# An antibody Fv interface with an enterococcal SseB C-terminal domain protein

The target was the enhanced serine sensitivity protein SseB C-terminal domain-containing protein from Enterococcus, or possibly one domain of it.

Target sequence: MSIGIPREYPEFFVDKCKKIFKKETKINKAFLLQMVRKNLQKSYLLVIDSKDEDQILPYVSISNKVQKYLGKEDILDIISLNSDFGRNVTKEYNPFYEK

Starting Fv: VH: QVQLPESGPRLVKPSETLSLTCSVSGESYSGFIYAWTWIRQHPGKGLEWIGNIYSSERTEYSPSLKTRLTISIDTSKNQFYLRLNSATAADTAVYYCARGGYLEDEHGSFSFVIDVWGQGTTVTVSS VL: DIVMTQSPLSLPVTPGEPASISCRSSQSLLDSNGSNYLDWYLQKPGQSPQLLIYLVSNRFSGVPDRFSGSGSGTYFTLKISRVEAEDVGVYYCMQTLETPYTFGQGTKVEIK

Co-folded model of the target and the binder:
């Protein structure tokens, strides 16, 4: 699986995320990447730095707020920046949102 | 430490629905939290990946089970679930819930791994 | 689906001796980045499986250095340089190149 900046960057989605995240006092940073699997399945990867340290399970609330600003064929996955995976995939890139 | 106890009925009658619950507790985030996973182990045989539920509630199912399978989540209870409809004797197995994540190699590639496993619960499908 | 085939299925060992387990895939696990999507798990008697090796040769945290992995394409090997009594159990290879993720049938390692 390869990970990097989307070749076709979803500017409309990112602009909507910025507006939503300004209202979410817990979100400090956000990055947008794209994952490409061997079978050419693609998904957007939203990497979030959040103050919510008690969340154990998936980012359902954030997904429900932002998924509609992607195309119906677009897949979105969300992970924490506060993880080895999150830090490693983002270390060469800039956040699109920073509080 | 993340803990992943499985619970549910140990005996299921043929044609009924196999239902299991995984209760998640422990640390909120780790470097591996990407998906929550169900895996089963058939008597005297190997392991079978059942499916994943991702942080967005997106699911991936084994094609052999997809038509009978639902994996779901209740974030208010910190639980995720397995439902397998129309059970048969072939569904008799030890069922594990597990935590999946991604680890990086020297080429910058990321592989899905299962780093924490529940203790497993045996489900028997029999008359 | 990618079929994973392990050999041998049963491996009696003497403590202190080396052991080797092979895993073959029905298609290449190599991607364009040069990585092979092959992992190894150990299930000790009465326990749940645990991760040993990921992406062919990377030891997971806490795994002793007597465990090593190698291989590429369709053929992979797990080696234990000096088997200890705690190494008994069933070893599984797993491919994570594509869904459905699939396991080998297992190799049971036991003391002679």
């Amino acid at each position: 699986m390869s990970i990097g900046i989307p070749r076709e960057y979803p500017e409309f989605f990112v602009d909507k995320c910025k507006k939503i995240f300004k209202k979410e006092t817990k979100i400090n940073k956000a990055f947008l990447l794209q994952m490409v699997r061997k079978n050419l399945q693609k998904s957007y990867l939203l990497v979030i730095d959040s103050k919510d340290e008690d969340q154990i399970l998936p980012y359902v609330s954030i997904s429900n707020k932002v998924q509609k600003y992607l195309g119906k064929e677009d897949i979105l996955d969300i992970i924490s920046l506060n993880s080895d995976f999150g830090r490693n995939v983002t270390k060469e890139y800039n956040p699109f949102y920073e509080k | 430490q993340v803990q992943l106890p499985e619970s549910g009925p140990r005996l299921v009658k043929p044609s009924e629905t196999l239902s299991l619950t995984c209760s998640v507790s422990g640390e909120s985030y780790s470097g591996f939290i990407y998906a929550w996973t169900w895996i089963r182990q058939h008597p005297g045989k190997g392991l079978e990946w059942i499916g994943n539920i991702y942080s967005s509630e997106r699911t991936e199912y084994s094609p052999s089970l997809k038509t009978r399978l639902t994996i779901s989540i209740d974030t208010s209870k910190n639980q995720f679930y397995l439902r397998l409809n129309s059970a048969t004797a072939a569904d008799t197995a030890v069922y594990y819930c597990a935590r999946g994540g991604y680890l990086e190699d020297e080429h910058g590639s990321f592989s899905f791994v299962i780093d924490v496993w529940g203790q497993g619960t045996t489900v028997t499908v029999s008359s | 689906d990618i079929v994973m085939t392990q050999s041998p299925l049963s491996l009696p060992v003497t403590p202190g001796e080396p052991a080797s387990i092979s895993c073959r895939s029905s298609q290449s696990l190599l991607d364009s980045n040069g990585s092979n999507y092959l992992d190894w798990y150990l299930q000790k008697p009465g326990q749940s499986p645990q991760l040993l090796i990921y992406l062919v040769s990377n030891r997971f945290s806490g795994v002793p250095d007597r465990f090593s992995g190698s291989g590429s394409g369709t053929y992979f090997t797990l080696k234990i340089s000096r088997v200890e009594a705690e190494d008994v159990g069933v070893y599984y290879c797993m491919q994570t190149l594509e869904t459905p993720y699939t396991f080998g049938q297992g190799t049971k390692v036991e003391i002679k």

All structures and outcomes described here were predicted computationally, and none was tested by experiment.

## Heavy-chain loops around target D77 and F85

The first variant was H:S30->R (H: and L: mark the binder's heavy and light chains, target residues have no prefix, and each chain is numbered sequentially). The serine, in CDR-H1, had no consistent contact with the target. Predicted affinity was essentially unchanged, and the starting design remained the running best. The arginine only grazed E53, N82 and S83, probably too loosely to contribute.

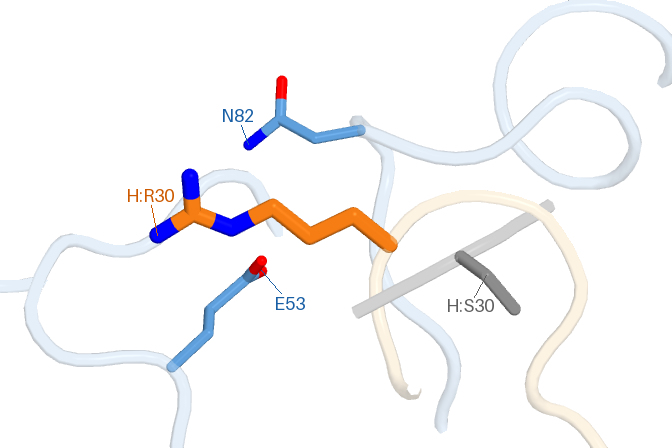
H:S30->R near target E53 and N82, with the old side chain in gray, the new one in orange and target residues in blue. These views use one predicted model apiece and draw its polar contacts as dashes; a bond that most other predictions lack is treated as absent in the text.

H:Y29->T/H:Y102->R replaced two tyrosines, one in CDR-H1 resting against Q55 and one in CDR-H3 lying on M1 and F85. Predicted binding was far weaker, and the pair was dropped. No reliable complex emerged. A charged side chain may suit the nonpolar M1 and F85 poorly, but the two edits could not be judged separately.

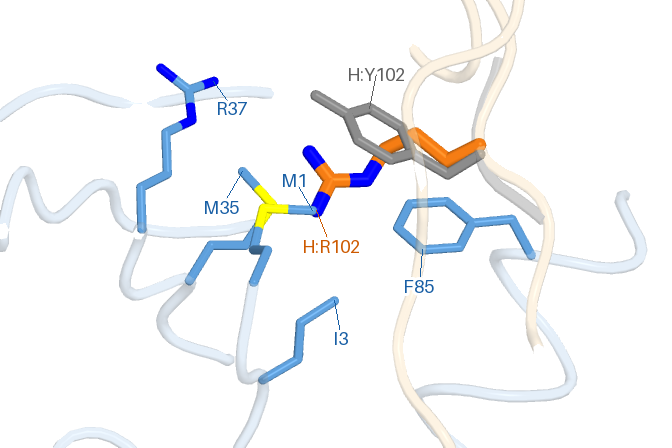
H:Y102->R laid onto the earlier design's pose, with target M1, I3, M35, R37 and F85.

In CDR-H2, H:Y54->R altered a tyrosine that only brushed R37 and D77. Predicted affinity decreased sharply, so the tyrosine stayed. The variant could not be placed with confidence, and such light contacts did not explain the loss, although repulsion from R37 was a possibility.

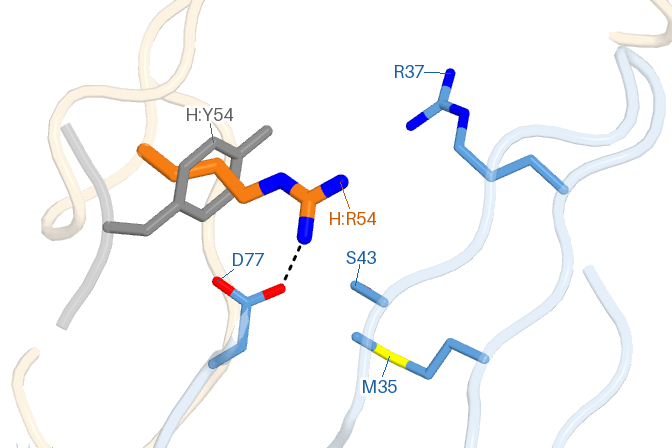
H:Y54->R with target M35, R37, S43 and D77.

H:Y34->D/L:L30->G changed a CDR-H1 tyrosine that lay against M35, D77, I79 and F85 and hydrogen-bonded to D77, along with a CDR-L1 leucine that had no stable target contact. Weaker predicted binding ruled the variant out. Its binding geometry was uncertain, but aspartate would plausibly leave the hydrophobic patch uncovered and put a negative charge beside D77. The glycine might also have loosened its loop.

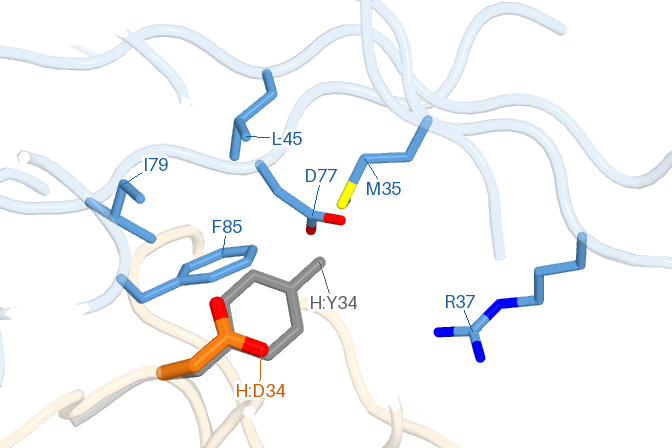
H:Y34->D among target M35, L45, D77, I79 and F85.

H:Y34->F/H:E57->G removed the hydroxyl from the same tyrosine and the side chain from a CDR-H2 glutamate that touched V60. Predicted affinity increased, making this the running best. H:F34 retained M35, D77 and I79 but lost the hydrogen bond and the F85 contact, while H:G57 scarcely reached V60. Elsewhere, H:W36 gained a hydrogen bond to the I56 backbone, H:I53 met L57, and H:S56 met I78. The hydroxyl appeared dispensable, and either edit may have let the heavy chain settle closer.

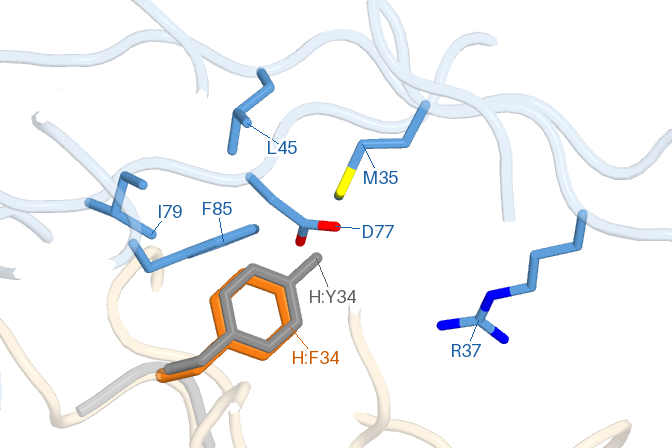
H:Y34->F among target M35, L45, D77, I79 and F85.

On this background, H:S30->E/H:Y102->R replaced a serine that skimmed E53 and S80 and the tyrosine covering M1 and F85. A large decrease in predicted affinity followed, and neither edit was kept. No dependable pose was found. Both variants containing H:R102 had fared badly, which suggested a need for the ring, although neither isolated that edit.

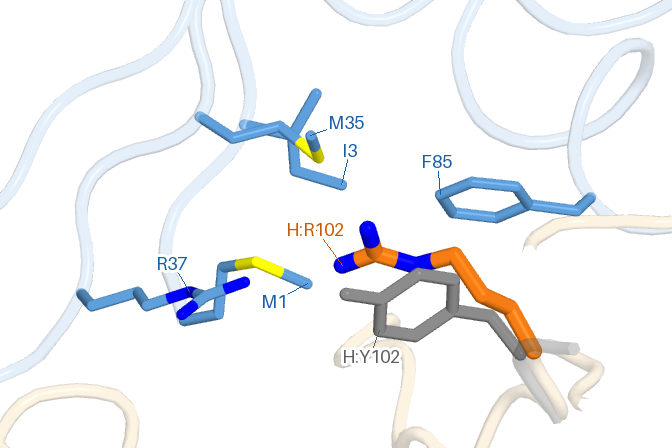
H:Y102->R superimposed on the earlier design's pose, beside target M1, I3, M35, R37 and F85.

H:Y29->I/H:F34->H exchanged a tyrosine then in faint contact with E53 and D54, and the phenylalanine on M35, D77 and I79. Predicted binding was much weaker, leaving the running best in place. The complex was too uncertain to interpret, but the more polar histidine may have matched M35 and I79 poorly, as suspected for aspartate. A cost from the isoleucine could not be excluded.

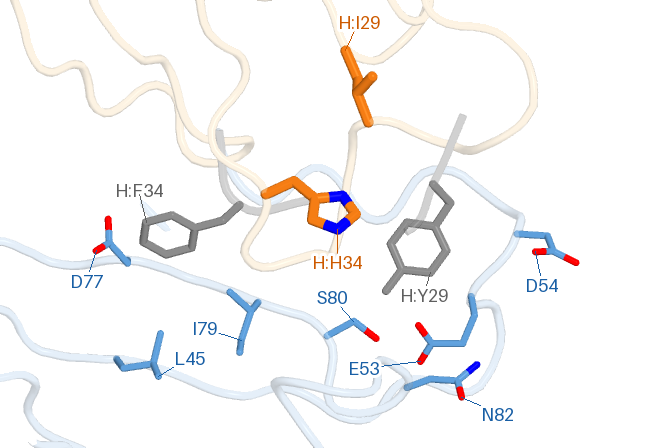
H:Y29->I/H:F34->H with target residues including E53, D54, D77 and I79.

## CDR-H1 beside target S83

H:G31->Q added a side chain to a glycine whose backbone hydrogen-bonded to S83. Predicted affinity stayed about level, and the edit was not retained. The glutamine instead formed a backbone-to-backbone hydrogen bond with D84, and H:Y29 settled against D54, Q55 and I56, apparently without net benefit.

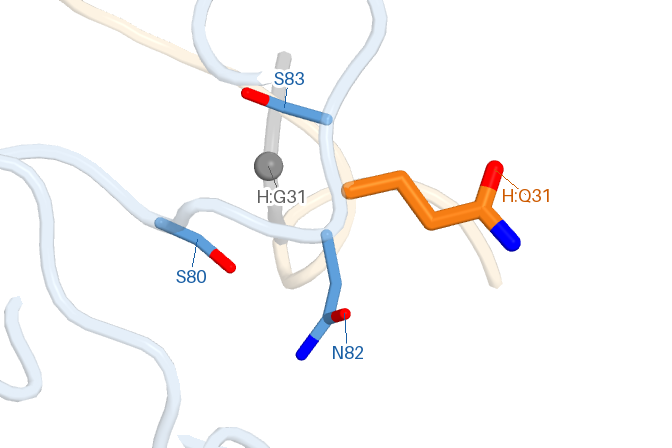
H:G31->Q near target S80, N82 and S83.

H:G31->S put a smaller residue in place of that S83-bonded glycine. Predicted binding was stronger, and the serine entered the running best. It made the same backbone bond to D84, while H:F34 regained F85, H:S55 formed a backbone bond with Y59, and H:W36 lost contact with L57. Because glutamine had also reached D84, that bond alone could not explain the gain. The compact serine perhaps allowed a better fit nearby.

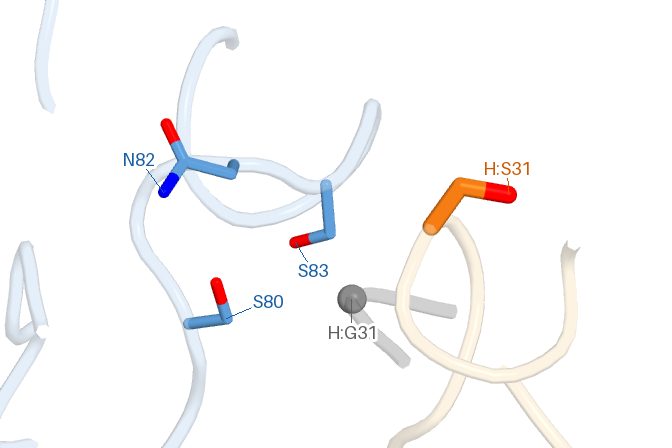
H:G31->S near target S80, N82 and S83.

## CDR-H2 and the CDR1 loops

H:S55->L/L:Y37->W enlarged a CDR-H2 serine that lay against Y59 and bonded to its backbone, and a CDR-L1 tyrosine hydrogen-bonded to the M1 backbone. Predicted affinity increased, and both edits were carried forward. The leucine kept the backbone bond and covered P58 as well as Y59. The tryptophan rested on M1, whose backbone now bonded to L:N33. Added nonpolar contact at either site may have outweighed the loss of the H:E60 salt bridge to R37 and the H:F110 contact with I3.

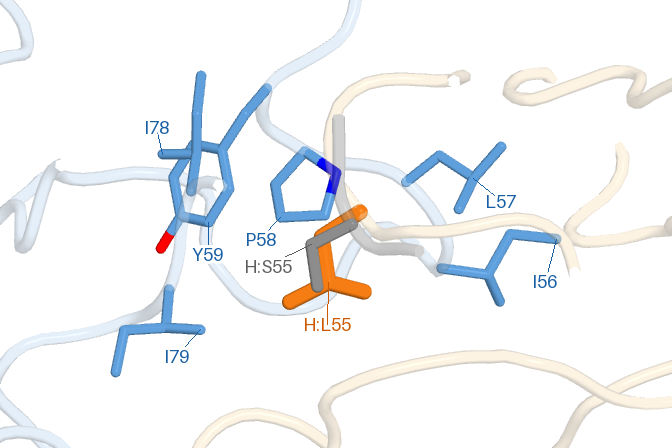
H:S55->L with target I56, L57, P58, Y59, I78 and I79.

H:F32->L/H:S56->E altered a CDR-H1 phenylalanine at the fringe of S83 and the CDR-H2 serine against I78. The variant was set aside with far weaker predicted binding. It gave no trustworthy pose, but a long acidic side chain might have been hard to accommodate beside I78 and the acidic D77. The leucine's share of the loss was unknown.

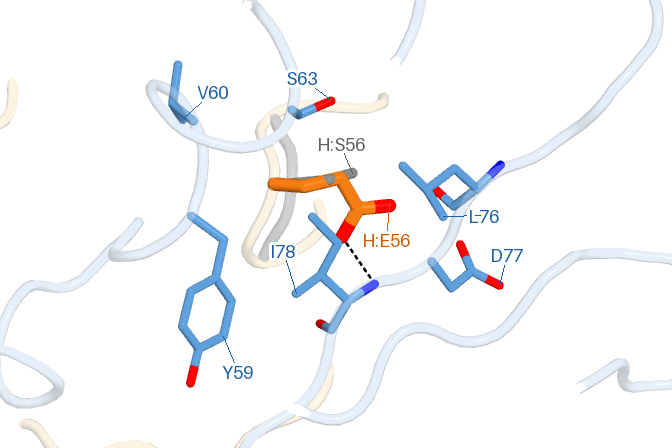
H:S56->E with target Y59, V60, S63, L76, D77 and I78.

H:Y29->R replaced a tyrosine that had no persistent target contact in the running best. It made little difference to predicted affinity and was not adopted. The arginine likewise found no partner, and L:N33 lost a hydrogen bond to S2. The tyrosine thus seemed nonessential here, which pointed tentatively to the accompanying edits as the cause of the earlier losses involving this position.

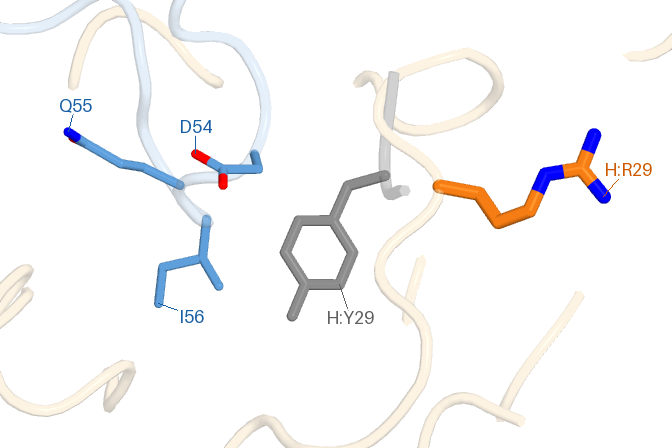
H:Y29->R near target D54, Q55 and I56.

H:L55->Q put a polar amide in place of the leucine spanning P58 and Y59. Predicted affinity decreased, so the leucine remained. Glutamine preserved both interactions with Y59 but gave up P58, and H:F34 lost M35. This single edit supported the inference that nonpolar coverage of the proline mattered.

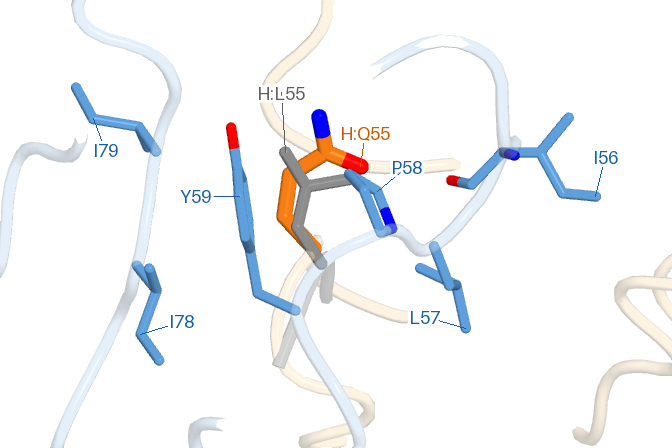
H:L55->Q with target I56, L57, P58, Y59, I78 and I79.

## Loops facing target M1, K38 and S83

In CDR-L3, L:L97->Q/L:E98->H changed a leucine lying along K38 and a glutamate just within reach of N39. Predicted binding was weaker, and the pair was discarded. Glutamine still contacted K38 and histidine leaned on N39, so the contacts offered no clear explanation. Losing either nonpolar surface or negative charge near the lysine may have been responsible.

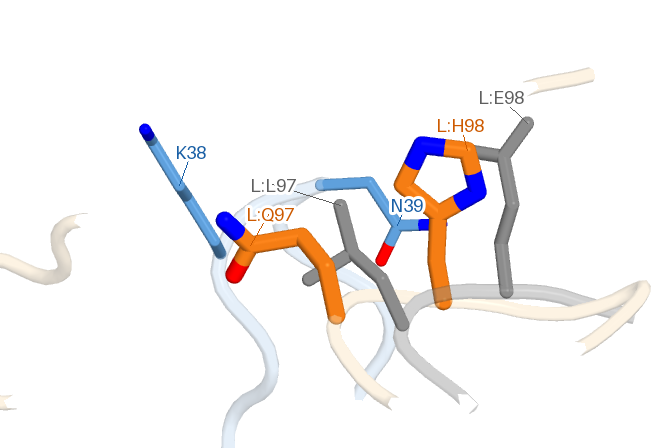
L:L97->Q/L:E98->H beside target K38 and N39.

H:F32->D/L:N33->D replaced the phenylalanine that grazed S83 and a CDR-L1 asparagine hydrogen-bonded to S2 and the M1 backbone. With an increase in predicted affinity, this became the running best. H:D32 only brushed S83 and D84, whereas L:D33 kept the M1 bond and pressed against that residue, without the bond to S2. H:F110 recovered I3 and L:D31 bonded to the K38 backbone, although H:S31 lost its bond to D84. An acid may have suited the positive amino terminus of the modelled target, but neither edit was examined alone.

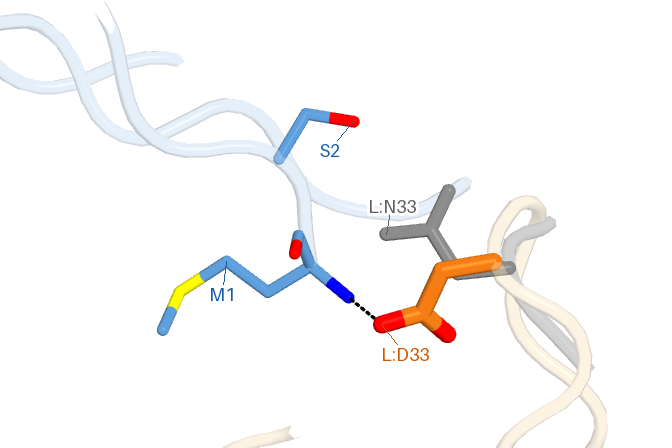
L:N33->D beside target M1 and S2.

L:L97->V shortened the leucine that contacted K38 and, through its backbone, hydrogen-bonded to R37. Predicted binding was stronger, and the valine was kept. Both interactions persisted, while L:D31 gained packing and a salt bridge with R37 and L:S32 bonded to the S2 backbone. H:Y102 lost a hydrogen bond to R37, and H:F110 left I3. The smaller, still nonpolar side chain may have let CDR-L1 approach more closely.

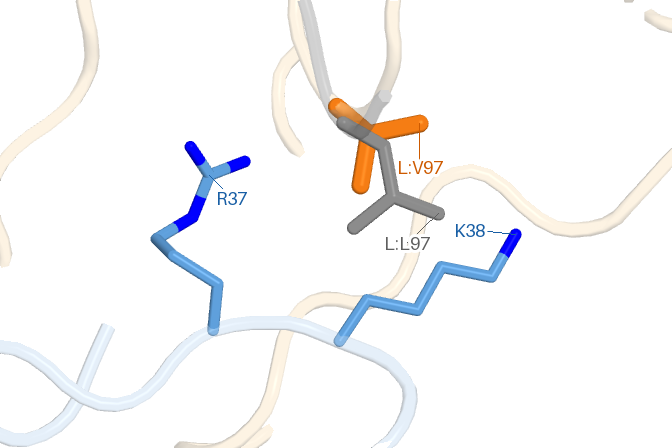
L:L97->V beside target R37 and K38.

## The interface as a whole

The best design overall carried H:G31->S/H:F32->D/H:Y34->F/H:S55->L/H:E57->G/L:N33->D/L:Y37->W/L:L97->V. Its predicted binding was far stronger than that of the starting design, and its interface was modelled with confidence.

Final Fv: VH: QVQLPESGPRLVKPSETLSLTCSVSGESYSSDIFAWTWIRQHPGKGLEWIGNIYLSGRTEYSPSLKTRLTISIDTSKNQFYLRLNSATAADTAVYYCARGGYLEDEHGSFSFVIDVWGQGTTVTVSS VL: DIVMTQSPLSLPVTPGEPASISCRSSQSLLDSDGSNWLDWYLQKPGQSPQLLIYLVSNRFSGVPDRFSGSGSGTYFTLKISRVEAEDVGVYYCMQTVETPYTFGQGTKVEIK

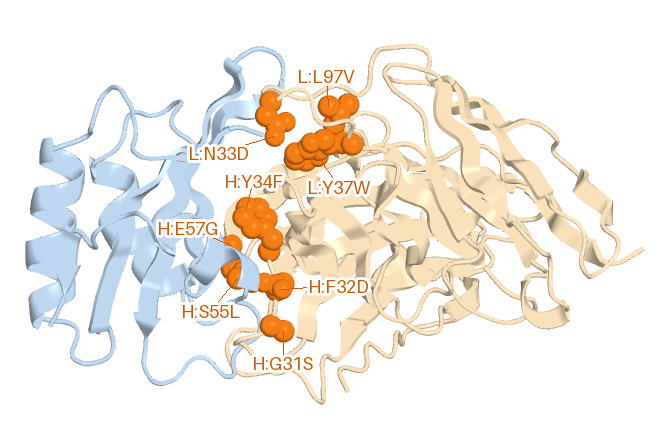
The final complex, with the target in pale blue, the binder in pale orange and side chains that differ from the start as orange spheres.

The predictions favored a largely hydrophobic heavy-chain surface: phenylalanine at H:34 over M35, I79 and F85, leucine at H:55 across P58 and Y59, and probably an aromatic ring at H:102 on M1 and F85. Small residues at H:31, H:56 and H:57 appeared to suit this fit. Unedited contacts completed it, with H:W36, H:I53 and framework residues around I56 and L57, H:F110 on F85 and V89, and H:R58 paired with D77.

On the light chain, the predictions favored a compact nonpolar residue at L:97 and acidic partners for the basic target strand, with L:D31 at R37 and L:E98 at K38. Aspartate at L:33 and tryptophan at L:37 covered M1, although each arrived with a second edit.

Arginine at H:54 and glutamine at H:55 were individually disfavored. Paired edits argued less directly against aspartate or histidine at H:34, glutamate at H:56, arginine at H:102, and glutamine with histidine at L:97 and L:98. Arginine at the peripheral H:29 or H:30 offered no predicted benefit.